# Design review: a minibinder for a Clostridium Se/S carrier-like protein

The target is a putative Se/S carrier protein-like domain-containing protein from Clostridium, and the sequence used may represent a single domain.

Target sequence: MYKNEQSQCLLVFASRNQAVFLFNKLIKKGYKVKLISTPCSISAGCTQSIKFMENDIQAIMAEAKNSNMIIKGIYQITKNGAKYSYIKII

Starting minibinder, 94 residues: STKRILRRLVKIMEKHMSKKNRKMLKKMIKEMPSKELLKNIKKAIKNAKKIAKKNPKKYRLFIGPKDKKGKIEVLPFRISKKDLKKLIKIVKNQ

The predicted pose of the binder on its target:
Amino acid sequence: MYKNEQSQCLLVFASRNQAVFLFNKLIKKGYKVKLISTPCSISAGCTQSIKFMENDIQAIMAEAKNSNMIIKGIYQITKNGAKYSYIKII
Amino acid sequence: STKRILRRLVKIMEKHMSKKNRKMLKKMIKEMPSKELLKNIKKAIKNAKKIAKKNPKKYRLFIGPKDKKGKIEVLPFRISKKDLKKLIKIVKNQ
């Protein structure tokens, strides 16, 4: 295994309130997640997104669906040096 | 011919899937219209090409979602470069 950590993903919402609500639920359930400002390359608005480890994608999407969240997309986060890029995967 | 194309794609993809994800894929095949599932697999292949371009040697597929308002089934799995090329070829020759 030549990598020490798995890729991170970003769950992007239509509204900031949805991101905060699901984030709090995920924290209470013990998921390793972070609430971040949505990158400007993804959305021009003042929205928030949930950053999570790629391996949790199925469980986190199930929680989002059970909470009736409106998902704009899921992105894989790629770091090249100091620069981040985001590839939409869902 | 949509079902024939799906069968070819699934045969290649399932070799790379966990037991859990193979079960989930079988459920998708049974429950989703073949046309919609093929569309989602084509999108997954397109995104895998983008991932590999940005992250050399990272060959990953993410199949989903099943429904905007319903339950989303996301099938993540790694794939070899050789088999990703096979998937691309099958979709292109359609």
């Amino acid at each position: 295994m030549y990598k020490n950590e798995q890729s991170q993903c970003l769950l992007v919402f239509a509204s900031r309130n949805q991101a905060v609500f699901l984030f709090n639920k995920l924290i209470k359930k013990g998921y390793k997640v972070k609430l971040i400002s949505t990158p400007c390359s993804i959305s021009a608005g003042c929205t928030q997104s949930i950053k999570f480890m790629e391996n949790d994608i199925q469980a986190i999407m199930a929680e989002a669906k059970n909470s009736n969240m409106i998902i704009k997309g899921i992105y894989q986060i790629t770091k090249n040096g100091a620069k981040y890029s985001y590839i939409k995967i869902i | 011919s949509t079902k024939r194309i799906l069968r070819r794609l699934v045969k290649i993809m399932e070799k790379h899937m966990s037991k859990k994800n193979r079960k989930m894929l079988k459920k998708m095949i049974k429950e989703m219209p073949s046309k919609e599932l093929l569309k989602n697999i084509k999108k997954a292949i397109k995104n895998a090409k983008k991932i590999a371009k940005k992250n050399p040697k990272k060959y990953r597929l993410f199949i989903g979602p099943k429904d905007k308002k319903g339950k989303i089934e996301v099938l993540p799995f790694r794939i070899s470069k050789k088999d990703l090329k096979k998937l691309i070829k099958i979709v292109k020759n359609q």

The target site combines a helical surface (Glu54, Asn55, Ile57, Gln58, Met61, Lys65) with strand residues, including Gln76, Thr78 and Ile87 through Ile90. Loops add residues such as Ser7, Asn68 and Ile71.

All structures and binding effects here are computational predictions, not experimental measurements. Each step mutates the parent, meaning the best design so far, and mutations always refer to the binder.

## 1. I63V

Ile63, in the binder's first strand, has no stable contact with the target. Shortening it to valine is predicted to impair binding strongly. The variant cannot be placed reliably on the target. Interface contacts do not explain this, though Ile63 may support the binder's own fold.

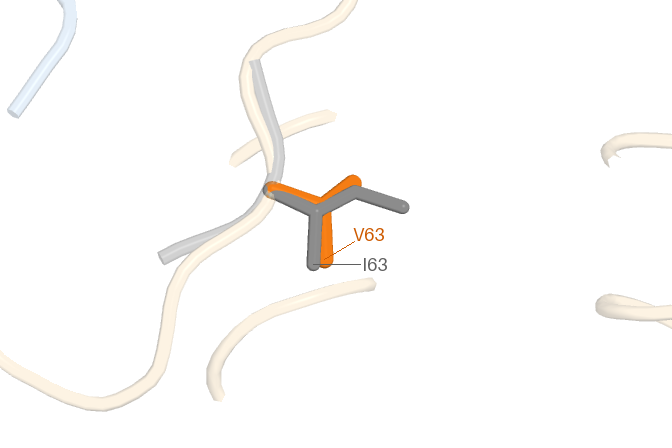
I63V, with the old side chain gray and the new one orange; target residues, blue in close-ups, are too distant to appear here. Each close-up shows one of several predicted models, with close polar atoms joined by dashes; some don't hold up in repeat predictions, and the text doesn't count them.

## 2. V74T

Binder loop residue Val74 rests against target Ile57, Met61 and Ile90, and its backbone hydrogen-bonds to Gln58. The predicted effect of threonine is strongly negative, and no dependable binding arrangement emerges. Since the two side chains are similar in size, the likely problem is a hydroxyl in a hydrophobic patch.

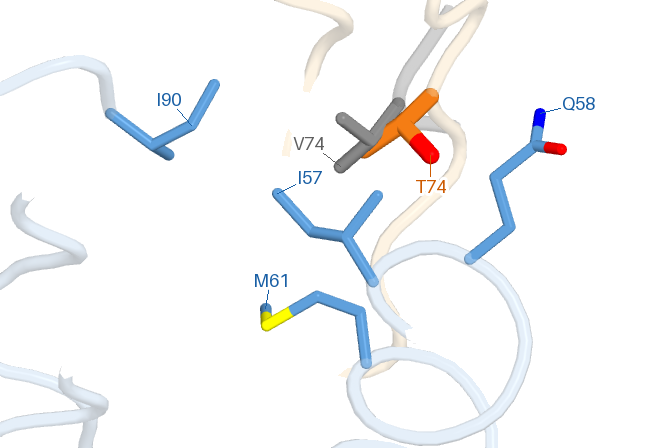
V74T overlaid on the parent's pose, with target Ile57, Gln58, Met61 and Ile90.

## 3. N55H

The binder's Asn55, in a loop, touches target Thr78 and hydrogen-bonds to it. Histidine is predicted to be deleterious. The ring keeps the contact but loses the bond, which seems to outweigh added packing by binder Arg60 and Phe62.

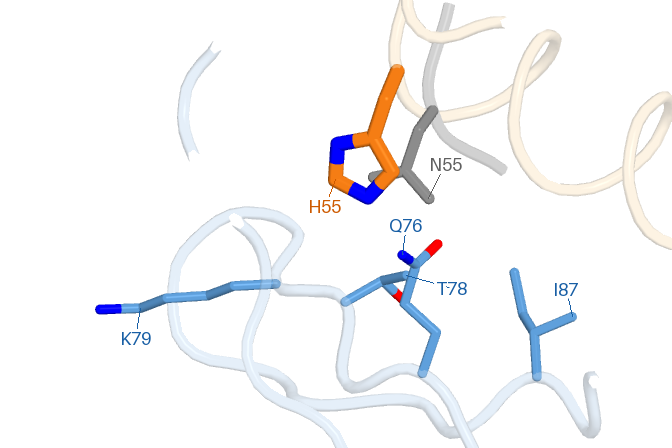
N55H beside target Gln76, Thr78, Lys79 and Ile87.

## 4. M28F/K46R/K49E/K71L

Binder Met28 in helix 2 and Lys46 and Lys49 in helix 3 have no persistent target contacts, while loop residue Lys71 grazes target Lys65. Together the mutations are predicted to improve binding, and the variant becomes the parent.

Leu71 packs against target Lys65, and the other new residues stay off the interface. Replacing a positive charge beside a lysine with a nonpolar group plausibly helps, but no mutation is isolated. The gain comes despite binder Lys43 approaching the like-charged target Lys88.

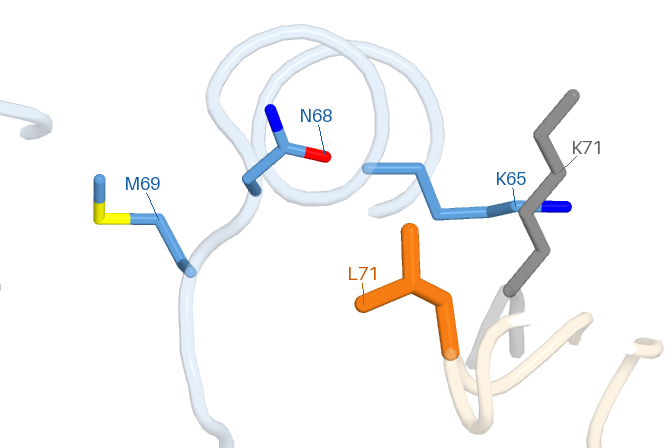
K71L, with the old binder overlaid on the new pose, near target Lys65, Asn68 and Met69.

## 5. D67E

Asp67, in a binder loop, forms a salt bridge with target Lys65. Lengthening it to glutamate is predicted to impair binding severely. Glu67 loses the bridge and only brushes target Lys72, suggesting that the charge must be precisely placed.

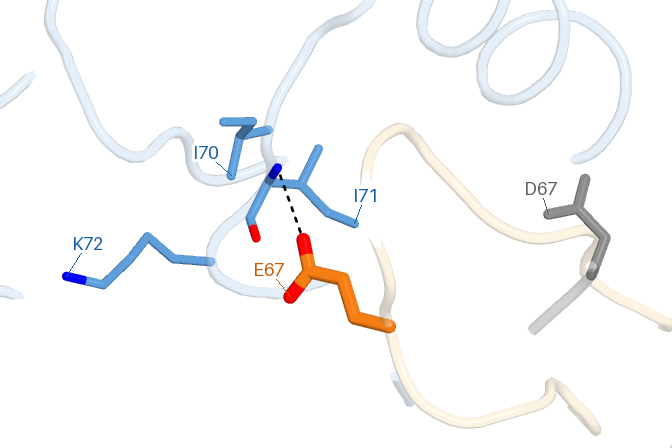
D67E, with the old binder overlaid on the new pose, near target Ile70, Ile71 and Lys72.

## 6. N47A/F62L/D67H/L71I

Binder Asn47, in helix 3, hydrogen-bonds to the backbone of target Lys88 and touches Ile89. Phe62, in the binder's first strand, lies against target Glu54, Ile57, Ile89 and Ile90, while binder Asp67 and Leu71 engage target Lys65. The combination is predicted to be highly deleterious.

No reliable complex results. Removing a hydrogen-bonding group, an aromatic ring and an acid together probably disturbs too many anchors, though their shares cannot be separated.

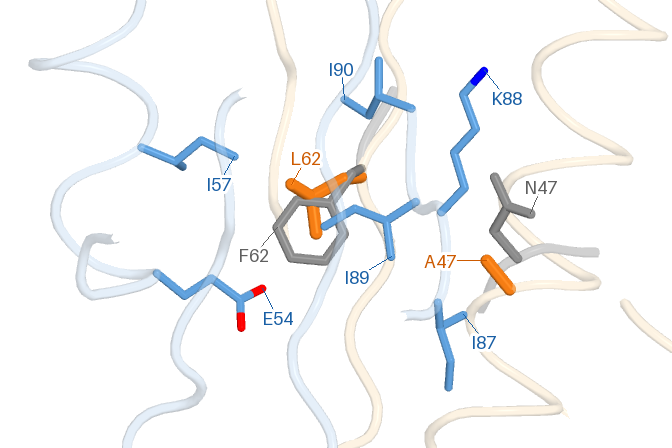
F62L and N47A with target Glu54, Ile57 and Ile87 through Ile90.

## 7. I72L

Binder loop residue Ile72 contacts target Met61 and Ile90. Leucine is predicted to be neutral, so the parent stays. It keeps those contacts and adds target Ile71, suggesting that either aliphatic shape fits.

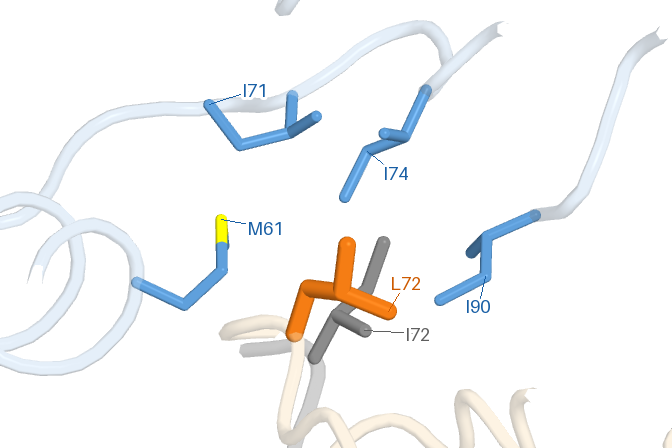
I72L among target Met61, Ile71, Ile74 and Ile90.

## 8. E73S

Glu73, in the same binder loop, makes a salt bridge with target Lys65. The predicted effect of serine is positive, and the mutation is carried forward.

Ser73 hydrogen-bonds to that lysine, while binder Leu71 gains contact with target Asn68 and binder Ile72 with target Ile71. A shorter polar side chain may let the loop settle more closely, repaying the lost charge pair.

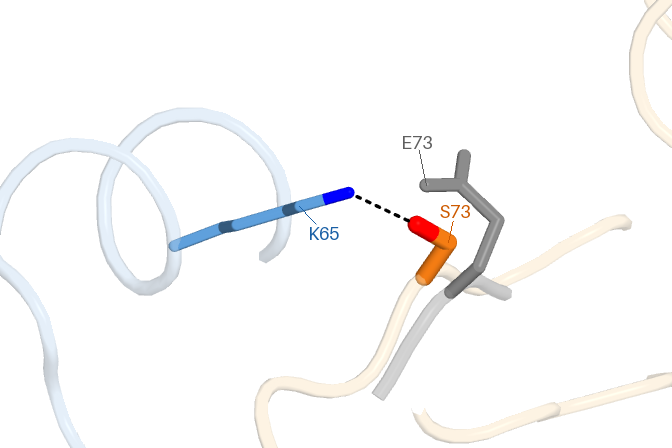
E73S next to target Lys65.

## 9. H16N/F28M/R46K/L71K

His16, Phe28 and Arg46 sit in binder helices without lasting target contacts, whereas Leu71 lies against target Lys65 and Asn68. This set, which undoes much of step 4, is predicted to impair binding strongly.

Lys71 still touches target Lys65 but leaves Asn68, and binder Asn21 loses its hydrogen bond to target Gln58. This fits a preference for leucine at position 71, although the helix mutations may also contribute.

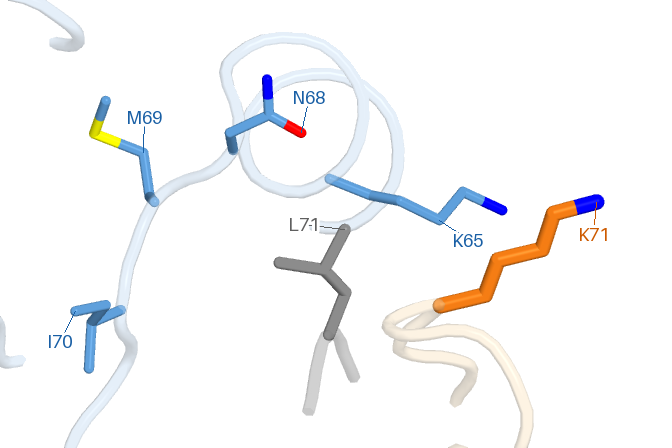
L71K with target Lys65, Asn68, Met69 and Ile70.

## 10. V74A

The parent's Val74 meets target Ile57, Met61 and Ile90. Alanine has a strongly negative predicted effect. It keeps the backbone bond to target Gln58 and still touches Ile57 and Met61, but no longer reaches Ile90. Binder Ile51 also loses contact with target Ile89. Taken with step 2, this suggests that position 74 needs both bulk and hydrophobicity.

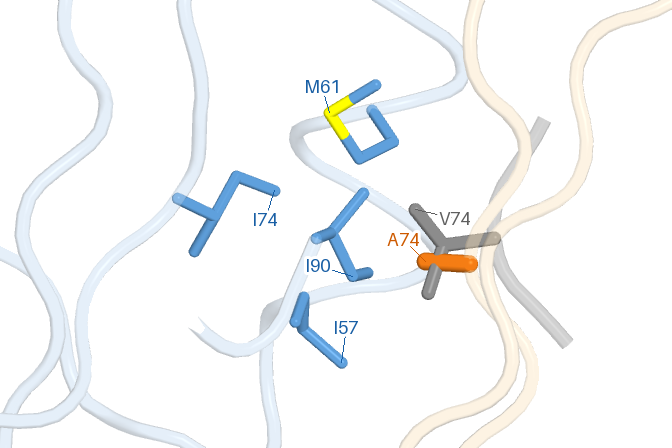
V74A facing target Ile57, Met61, Ile74 and Ile90.

## 11. R78V

Arg78, in the binder's second strand, makes only glancing contact with target Asn4. Valine is predicted to impair binding. It has no regular target partner, but so small a contact loss does not readily explain the result.

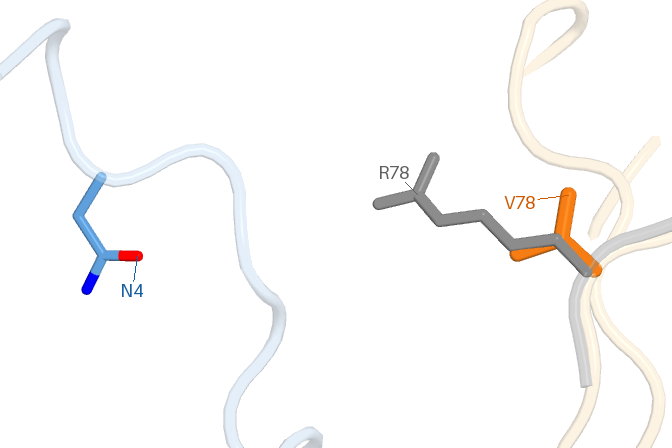
R78V near target Asn4.

## 12. S73G

Binder Ser73 hydrogen-bonds to target Lys65. Glycine is predicted to be strongly deleterious. That bond disappears, as do the neighboring contacts gained in step 8, although the backbone of binder Ile72 now bonds to the lysine. The benefit of serine therefore seems to involve its hydroxyl or its lower flexibility, beyond small size alone.

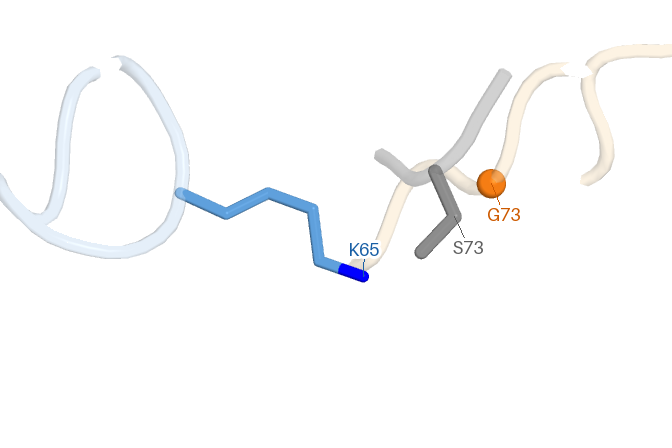
S73G beside target Lys65.

## 13. N21M/K50R/K54Q/V74A

Binder Asn21, in helix 2, hydrogen-bonds to target Gln58. The binder's helical Lys50 skims target Ile87, its loop residue Lys54 rests on that isoleucine, and its Val74 covers the hydrophobic patch. The combined predicted effect is negative.

Met21 loses the hydrogen bond, and Ala74 loses both target Ile90 and its backbone bond to Gln58. Arg50 and Gln54 both pack against target Ile87. The penalty is milder than for V74A alone, so something among the other mutations may partly compensate.

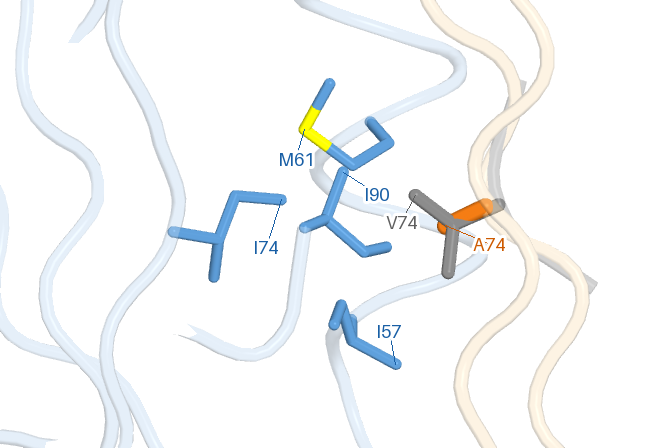
V74A with target Ile57, Met61, Ile74 and Ile90.

## 14. P76Y

Pro76, in the binder's second strand, sits against target Ile57 and Gln58. Tyrosine is predicted to be beneficial, and this variant becomes the parent.

Tyr76 retains those contacts, packs against target Glu54, and hydrogen-bonds to target Glu54 and Asn55. Its backbone also bonds to Gln58. A ring tipped with a hydroxyl appears to suit this mixed nonpolar and polar surface, even though binder Asn47 and Ile51 lose contact with target Ile89.

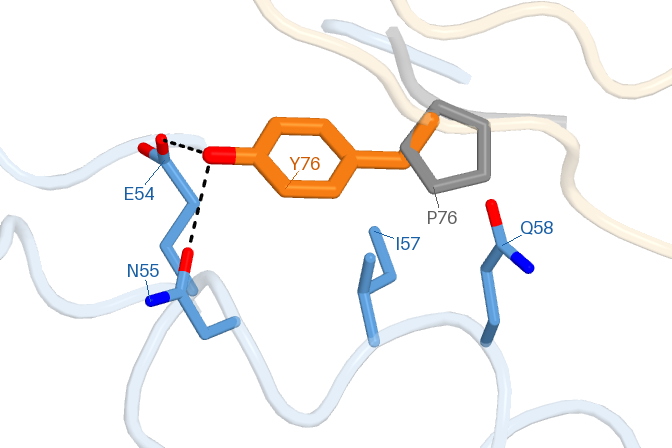
P76Y against target Glu54, Asn55, Ile57 and Gln58.

## 15. K54E

The binder's Lys54 leans on target Ile87. Reversing its charge is predicted to leave binding about unchanged, and the parent is kept. Glutamate makes the same contact, joined by binder Lys50, so the side chain's carbon stem probably matters more than its charge.

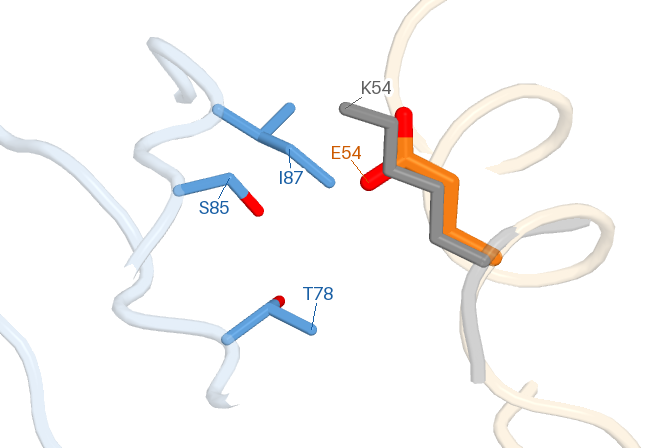
K54E near target Thr78, Ser85 and Ile87.

## 16. I72F

Binder Ile72 now touches target Met61, Ile71 and Ile90. Phenylalanine is predicted to impair binding. It holds the target isoleucines but loses Met61. Given that leucine is tolerated, the larger, flat ring is probably a poorer fit.

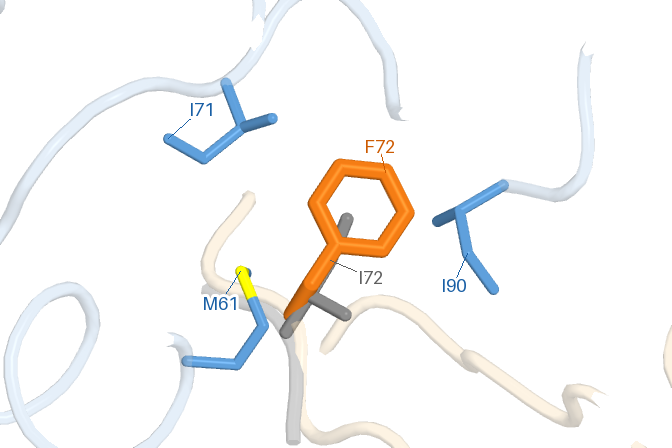
I72F among target Met61, Ile71 and Ile90.

## 17. K54W

Binder Lys54, still resting on target Ile87, is changed to tryptophan. The predicted effect is neutral, and lysine stays. Trp54 keeps the contact and also reaches target Asn80, which points to a permissive position where extra surface earns little.

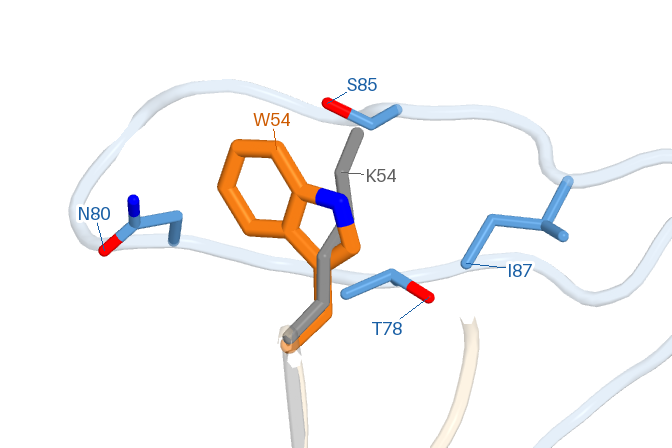
K54W with target Thr78, Asn80, Ser85 and Ile87.

## 18. L75M

Leu75, in the binder's second strand, lightly brushes target Gln58. Methionine is predicted to be neutral and is not adopted. Its contact is equally marginal, which probably explains the indifference, even though binder Val74 regains a backbone bond to Gln58.

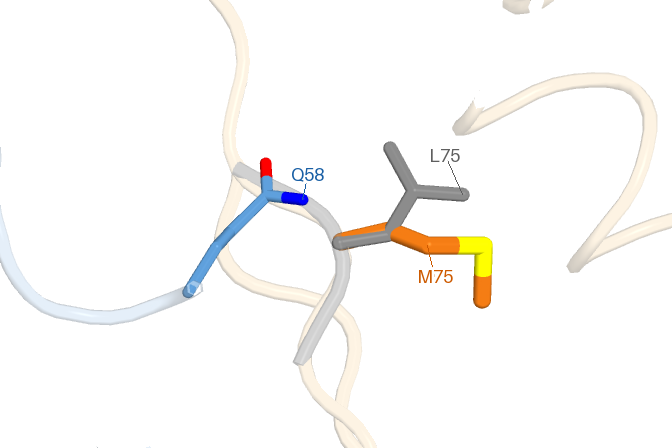
L75M beside target Gln58.

## Final design and target preferences

The best design comes from step 14 and carries M28F/K46R/K49E/K71L/E73S/P76Y. It is predicted to bind far better than the start, with a confidently modelled interface.

Final sequence: STKRILRRLVKIMEKHMSKKNRKMLKKFIKEMPSKELLKNIKKAIRNAEKIAKKNPKKYRLFIGPKDKKGLISVLYFRISKKDLKKLIKIVKNQ

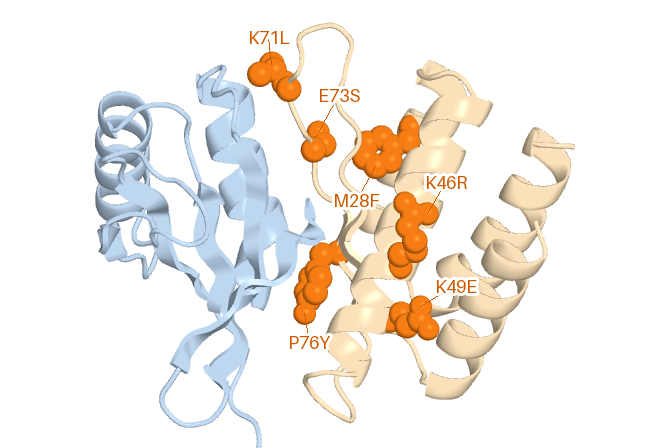
The final complex, with the target pale blue, the binder pale orange and side chains that differ from the start as orange spheres.

The predictions favor aliphatic cover for target Ile57, Met61 and Ile90, with valine at binder position 74 and isoleucine or leucine at 72. Around target Lys65, they favor a short acid (Asp67), a small hydrogen-bonding residue (Ser73) and probably a nonpolar one (Leu71), though position 71 is never varied alone. Binder Tyr76 suits the target's polar Glu54, Asn55 and Gln58, while binder Asn55 supplies a hydrogen bond to target Thr78. Binder Phe62, Asn47 and Asn21 also look worth keeping, on the weaker evidence of combined mutations.

The predictions disfavor a polar or smaller residue at binder position 74, an aromatic ring at 72, glycine at 73, a longer acid at 67 and histidine at 55. Valine at 63 or 78 is also costly despite little or no target contact, whereas positions 54 and 75 tolerate the substitutions tried.